Side-chain swaps in a minibinder against a DUF4440 protein

The target is a DUF4440 domain-containing protein from Bacteroidota.

Target sequence: MKILIKVSGFILLNTIFLNCSTNNIQSESQIRAEIQNQLDKCIKAVETKDIELYMDLIPEDFIIYDESGEIISREKQKEYTLRDWSIIDRTLSNKYIADSIKINGDSAIVFTSQRWERLMFQRDGKATDTVLTTQKHIETWKRTKKGWLNYDVKELGGQVFINGKEYQN

Starting binder sequence: MYFLRNFRKYSGYIVEYLIEMAKEKAEQKGDEEALRAVDEVTRRYKSGEISAKQALNALFAILARLD

Modelled complex:
């Protein structure tokens, strides 16, 4: 009876102390894992053509200026995404990885790589080509009350393969 | 996030792909106005007068009218 009381009290104190220490501080690896979870949701949205899941990853105040001077709103991003998906039959594989991260408070710069293989419709709307793209990006992510969301993506380059042959132009 | 318009090499492939698709669909329908529109977009894109993004927007609009 006396031994059980001492053991129970000691275990409870240690458990409480560890939880308090970890709950107030997010490590770089914890933030990277949260951002990777958002990239995994993006992959799922693309694979299943789930536009609502995809748009949940885009902040309400999303706005970018593209190189042609067009303002890309959240609604325009939705329109362009649906248009891009309209010529894809299905995804074969999609790997989207947060390779490294630089955190500055509630903002993060995330270096990502993506490898996406899909079937795209040919001119007859029935036959398909296998299209493989590889890309590297620099992404700006911000912590919001809804979690980490993507505010910008800058493309660093990549490759395109059509039926296993690299597209040069 | 996927930004087709931001991946320049891929956007170039998609422009060429849509040119071929729009041209074939317009020919099948005998739509001479659509054929002229595709040829004009092609000319402006290949000369550098318009960007890949501008070409994509125009080609998708032509395809939508052919449906």
């Amino acid at each position: 009876m006396k031994i059980l009381i001492k053991v129970s009290g000691f275990i409870l104190l240690n458990t409480i102390f560890l939880n308090c220490s970890t709950n107030n501080i997010q490590s770089e690896s914890q933030i990277r894992a949260e951002i990777q979870n958002q990239l995994d949701k993006c992959i799922k949205a693309v694979e299943t053509k789930d536009i609502e899941l995809y748009m949940d990853l885009i902040p309400e105040d999303f706005i970018i200026y593209d190189e042609s001077g067009e303002i890309i709103s959240r609604e325009k991003q939705k329109e362009y995404t649906l248009r891009d998906w309209s010529i894809i039959d299905r995804t074969l594989s999609n790997k989207y990885i947060a390779d490294s991260i630089k955190i500055n408070g509630d903002s993060a710069i995330v270096f990502t790589s993506q490898r996406w293989e899909r079937l795209m419709f040919q001119r007859d709307g029935k036959a398909t080509d296998t299209v493989l793209t590889t890309q590297k990006h620099i992404e700006t992510w911000k912590r919001t009350k809804k979690g980490w969301l993507n505010y910008d993506v800058k493309e660093l380059g990549g490759q395109v393969f059509i039926n296993g042959k690299e597209y040069q132009n | 996030m996927y930004f087709l318009r931001n991946f320049r090499k891929y956007s170039g492939y998609i422009v060429e792909y849509l040119i071929e698709m729009a041209k074939e669909k317009a020919e099948q329908k005998g739509d001479e106005e659509a054929l002229r529109a595709v040829d004009e977009v092609t000319r402006r894109y290949k000369s550098g007068e318009i960007s890949a993004k501008q070409a994509l927007n125009a080609l998708f609009a032509i395809l939508a009218r052919l449906d």

All structures and binding effects here are computed predictions, not measurements.

The first variant makes two swaps in the binder, Tyr10Ser and Tyr17Phe, and the predicted effect is strongly negative. In the starting design's first helix, Tyr10 hydrogen-bonds to target Arg118 and rests against Thr133 and Val160, while Tyr17 touches target Ile87 and hydrogen-bonds to the Phe121 backbone. Serine gives up a ring and phenylalanine a hydroxyl, but the variant has no reliable bound model and neither loss is isolated. The starting sequence remains the working design.

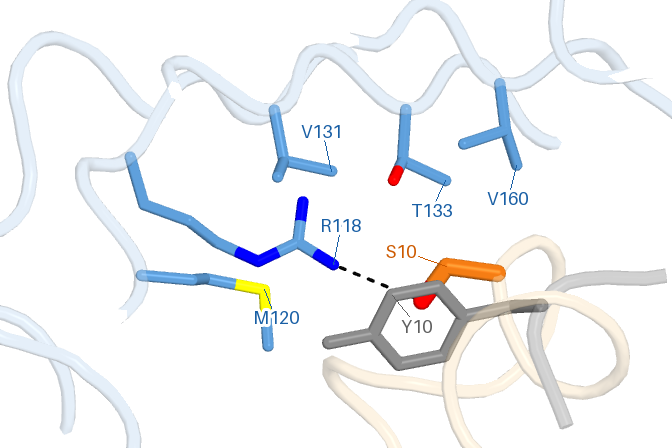
Tyr10Ser, with the old side chain gray, the new one orange, and target residues including Arg118, Thr133 and Val160 blue. Each close-up shows one of several predicted models, with close polar atoms joined by dashes; the text counts only contacts that most of the models share.

Tyr13Gly has a strongly negative predicted effect. The tyrosine reaches from helix 1 to target Ile162 and Tyr167, and without it the binder cannot be placed with confidence. Glycine removes that packing surface and may also loosen the helix.

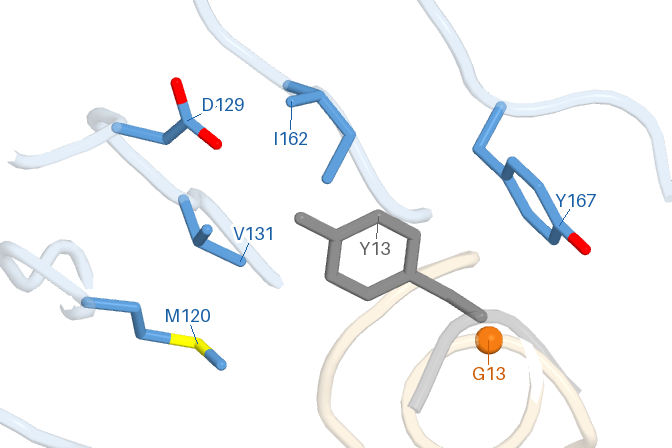
Tyr13Gly, overlaid on the earlier pose, near target Ile162 and Tyr167.

For Met1His, the predicted effect is neutral, so the working design keeps methionine. At the tip of the binder's N-terminal loop, Met1 contacts target Tyr54, Asn150 and Val153 and makes a backbone hydrogen bond to Tyr96. Histidine has only a backbone hydrogen bond to target Tyr54, which suggests the methionine packing adds little.

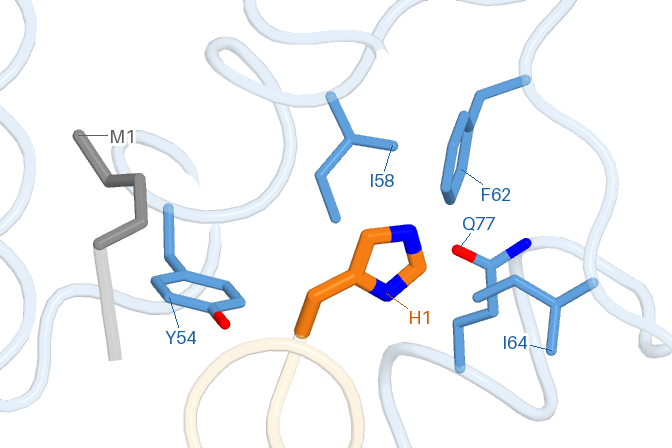
Met1His near target Tyr54 and Ile58, with the old binder overlaid on the new pose.

Phe7Met with Lys9Leu gives a negative prediction. In the loop, Phe7 lies across target strand residues Thr133, Gln135 and Gly158 through Val160, whereas Met7 makes just a backbone hydrogen bond to target Glu155. In helix 1, Lys9 leans on target Val160 and Tyr167, but leucine only grazes the surface. Thinner packing at either site could be responsible.

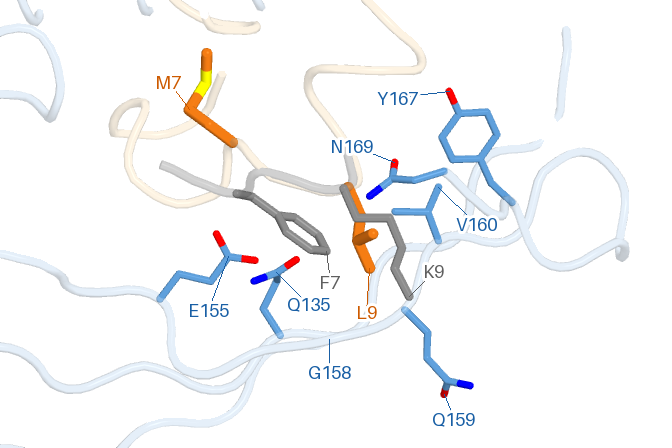
Phe7Met and Lys9Leu beside target Gln135, Glu155, Val160 and Tyr167.

Pairing Phe3Leu with Phe7Leu is predicted to be neutral, and neither is kept. Loop position 3 trades target Phe62, Gln77 and Val153 for Cys42, Tyr54 and Asn150, while Leu7 covers much of the old strand patch. The loop seems able to settle around smaller hydrophobic residues. Binder Tyr10 also loses its hydrogen bond to target Arg118, so that bond may be dispensable, or offset by new contacts.

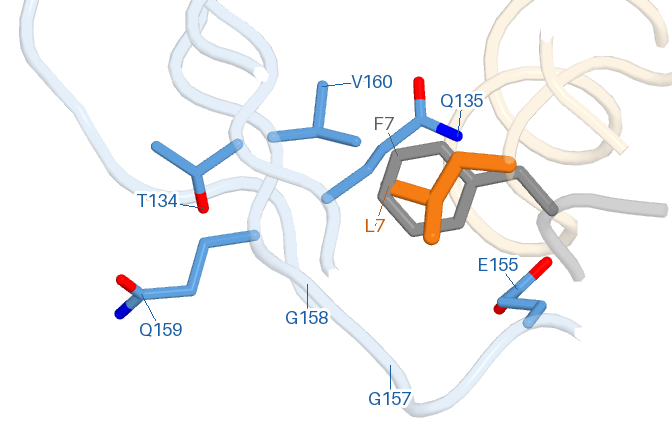
Phe7Leu against target Gln135, Glu155, Gly157, Gly158 and Gln159.

Lys9Pro leaves predicted binding about the same and is not adopted. Proline retains the contact with target Val160 and loses the one with Tyr167. It often disrupts helices, but position 9 is near the start of helix 1, where its missing backbone NH probably matters less.

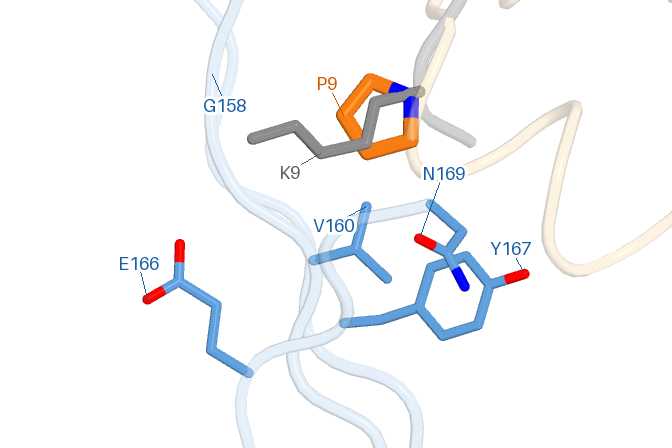
Lys9Pro next to target Val160 and Tyr167.

With Glu16Val and Leu56Phe, the predicted effect is strongly negative. Glu16 in helix 1 hydrogen-bonds to target Tyr167, and Leu56 in helix 3 just brushes target Arg83. Valine cannot make that bond and suits helices poorly, while phenylalanine might crowd its neighbors. With no trustworthy model of the complex, both explanations are guesses.

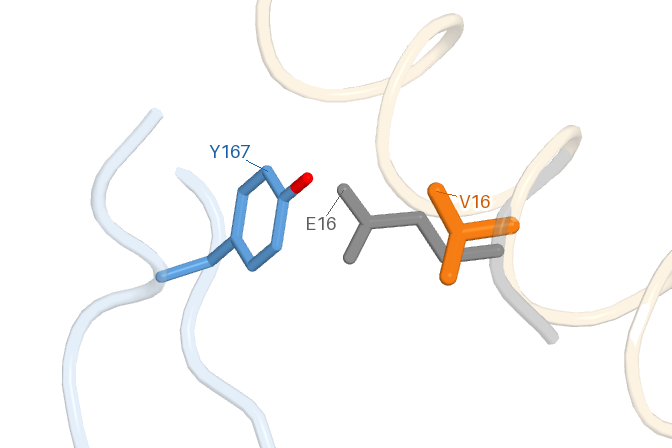
Glu16Val beside target Tyr167.

Leu4His plus Asn57Tyr comes out neutral in the prediction. Leu4 has no stable partner, whereas histidine at this loop position meets target Phe62 and Val153. In helix 3, position 57 exchanges a hydrogen bond to target Arg83 for packing against Ile64 and Ile72. The binder shifts, and its Arg5 gains a salt bridge to target Glu139. Gains and losses appear to cancel, and the working design stays.

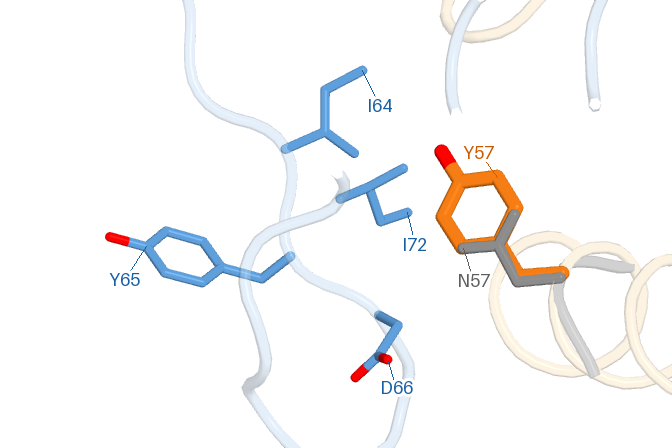
Asn57Tyr near target Ile64 and Ile72, with the old binder overlaid on the new pose.

Glu20Met produces a large negative predicted effect. The glutamate, on helix 1, forms a salt bridge with target Arg123, and the methionine variant finds no convincing placement. Methionine has similar reach but no charge, so the charge pairing is probably what matters.

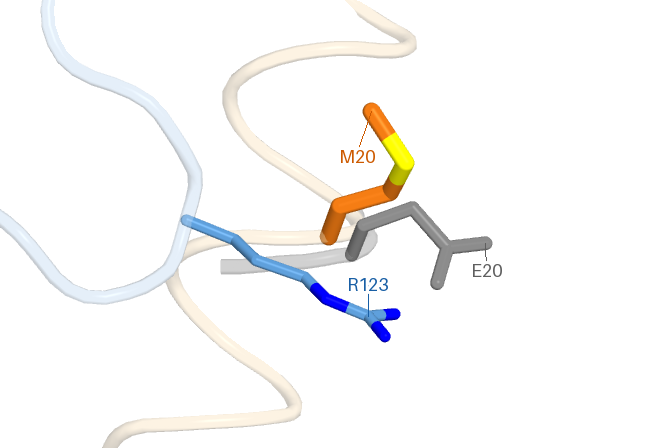
Glu20Met facing target Arg123.

One helical turn along, Glu24Gln is predicted to be neutral. Glutamine loses the salt bridge to target Arg123 but still lies against that side chain, and binder Tyr2 picks up target Val153. Charge seems less important here than at position 20. The working design retains Glu24.

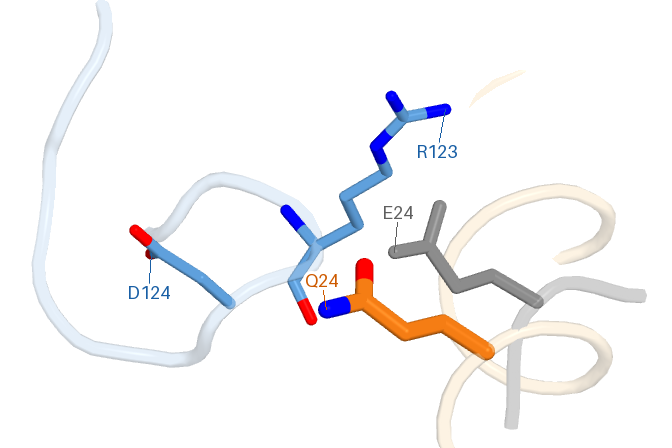
Glu24Gln beside target Arg123 and Asp124.

Combining Phe7Met and Leu56Ile has a strongly positive predicted effect, and this variant becomes the working design. The binder repositions, with Met7 keeping target Gln135, Gly158 and Gln159 and exchanging Thr133 and Val160 for Glu155 and Gly157. Ile56, like the leucine before it, hardly reaches target Arg83. A flexible chain may fit the surface left open by the two glycines, but Met7 was also in the unfavorable variant with Lys9Leu. Neither swap can take sole credit, and the contacts do not explain the size of the gain.

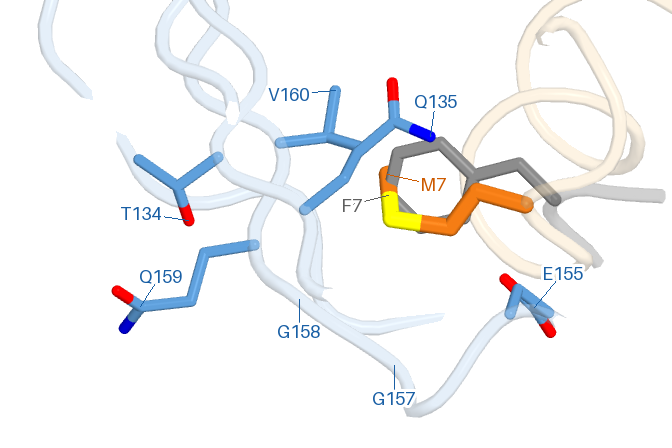
Phe7Met over target Gln135, Glu155, Gly157, Gly158 and Gln159.

On this new background, the prediction for Arg5Lys with Lys9Gly is strongly negative. Loop residue Arg5 now has no consistent partner, and lysine gains a contact with target Val153. Glycine, however, loses most of position 9's packing against target Val160 and Tyr167. Since rigid proline was tolerated there, added flexibility at the start of the helix is a plausible cause, though Arg5Lys may contribute.

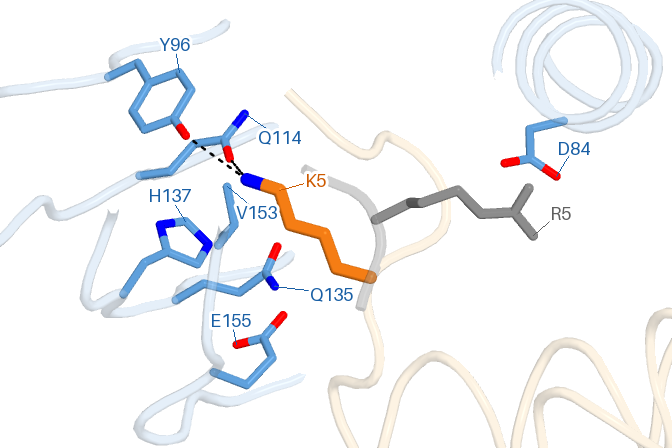
Arg5Lys with target Asp84, His137, Val153 and Glu155.

Tyr2Leu and Phe60Lys together have a strongly negative predicted effect. In the working design, loop residue Tyr2 touches target Tyr80, and Phe60 in helix 3 sits against target Arg83 and Ile87. No dependable bound arrangement emerges for the variant. Lysine would bring a positive charge next to an arginine and a hydrophobic residue, a likely mismatch, but losing the Tyr2 ring could matter too.

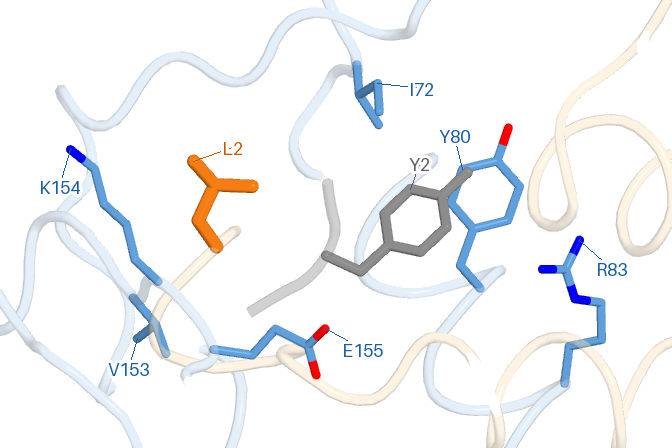
Tyr2Leu, overlaid on the earlier pose, near target Tyr80, Arg83 and Val153.

The predicted effect of Tyr17Leu is positive, and it joins Met7 and Ile56 in the working design. Leucine gives up the tyrosine's contacts with target Ile87 and Phe121, hydrogen bond included, and settles against Gln122. As the pose adjusts, binder Tyr13 gains target Met120 and Val131, and binder Ile14 gains target Ile87, while binder Lys9 and Glu16 let go of target Tyr167. The smaller side chain may let the middle of helix 1 seat better on this hydrophobic surface.

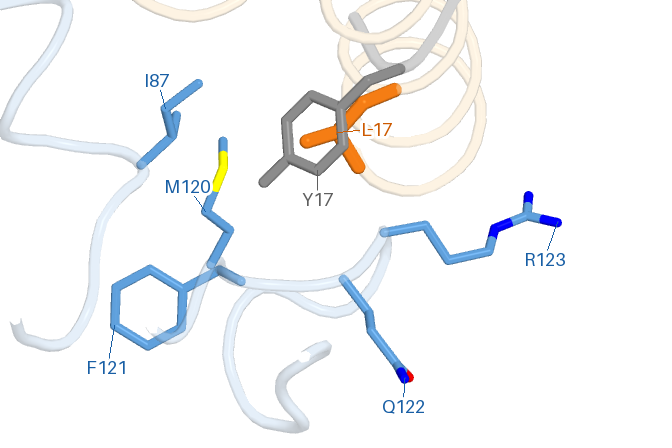
Tyr17Leu among target Ile87, Phe121 and Gln122.

For Tyr13Asn, the predicted effect is negative by a wide margin. Tyr13 now fills a patch formed by target Met120, Val131, Ile162 and Tyr167, and with asparagine the binder's placement becomes uncertain. A short polar side chain, like glycine earlier, presumably cannot cover that mostly nonpolar surface.

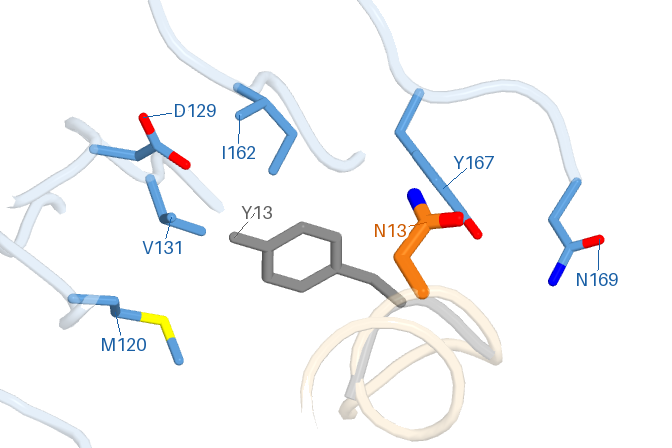
Tyr13Asn, overlaid on the earlier pose, with target Met120, Val131, Ile162 and Tyr167.

Phe3Tyr with Met21Asp moves predicted binding in the negative direction. Position 3 leaves target Gln77 for Ile72 and Tyr80. In helix 1, Met21 nestles among target Ile87, Phe121, Gln122 and Arg123, whereas aspartate only skims Arg123 and Asp124. The binder shifts, and its Glu20 and Glu24 lose their packing against target Arg123. Lost hydrophobic contact at position 21 is a reasonable suspect, though the swaps are not separated.

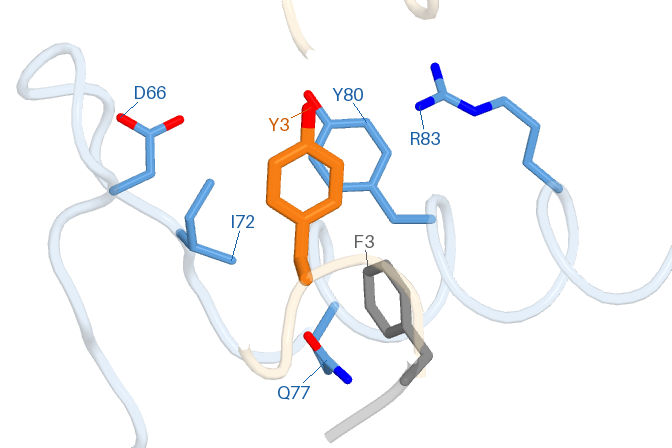
Phe3Tyr near target Ile72, Gln77 and Tyr80, with the old binder overlaid on the new pose.

Leu4Glu paired with Phe60Val gives a strongly negative prediction. Leu4 now rests on target Trp116, and Phe60 still covers target Arg83 and Ile87. Glutamate would put a charge against an aromatic ring, and valine may be too short to reach the target helix. Either could explain why no credible complex is modeled.

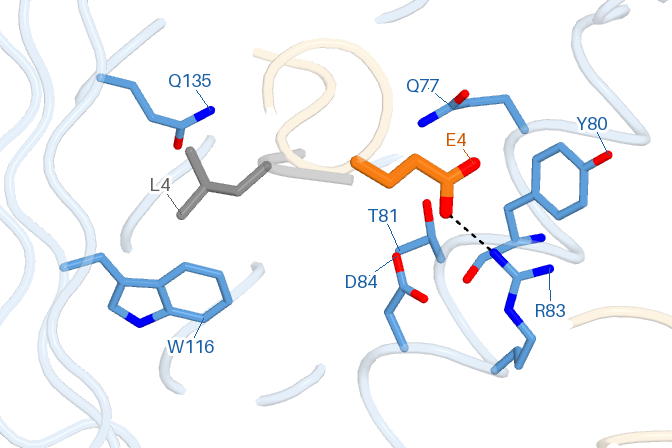
Leu4Glu near target Tyr80, Asp84 and Trp116.

The best design overall carries Phe7Met, Tyr17Leu and Leu56Ile. It is predicted to bind far better than the start, with a confidently modeled interface.

Its sequence is: MYFLRNMRKYSGYIVELLIEMAKEKAEQKGDEEALRAVDEVTRRYKSGEISAKQAINALFAILARLD

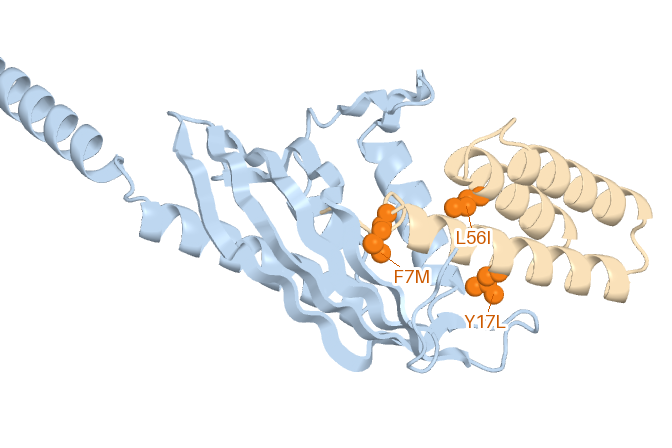
The final complex, with the target pale blue, the binder pale orange, and the side chains of Met7, Leu17 and Ile56 as orange spheres.

Against this target, the predictions favor a first helix with a broad hydrophobic face and an acidic residue near target Arg123. Single swaps give the clearest evidence: a large ring at binder position 13 for the patch around target Ile162 and Tyr167, leucine over tyrosine at 17, and glutamate at 20. Binder positions 1, 9 and 24 are more forgiving, accepting histidine, proline and glutamine respectively.

Paired swaps support the rest less firmly. The predictions favor binder Met7 over the target's glycine-containing strand together with binder Ile56, and they favor keeping Tyr10 by target Arg118, Met21 by target Phe121, and Phe60 by target Arg83 and Ile87. They argue against small residues at binder position 13 and against losing the charge at 20. More tentatively, they disfavor glycine at 9, shrinking the rings at 10 or 60, and placing charges at the hydrophobic contacts made by positions 4, 21 and 60.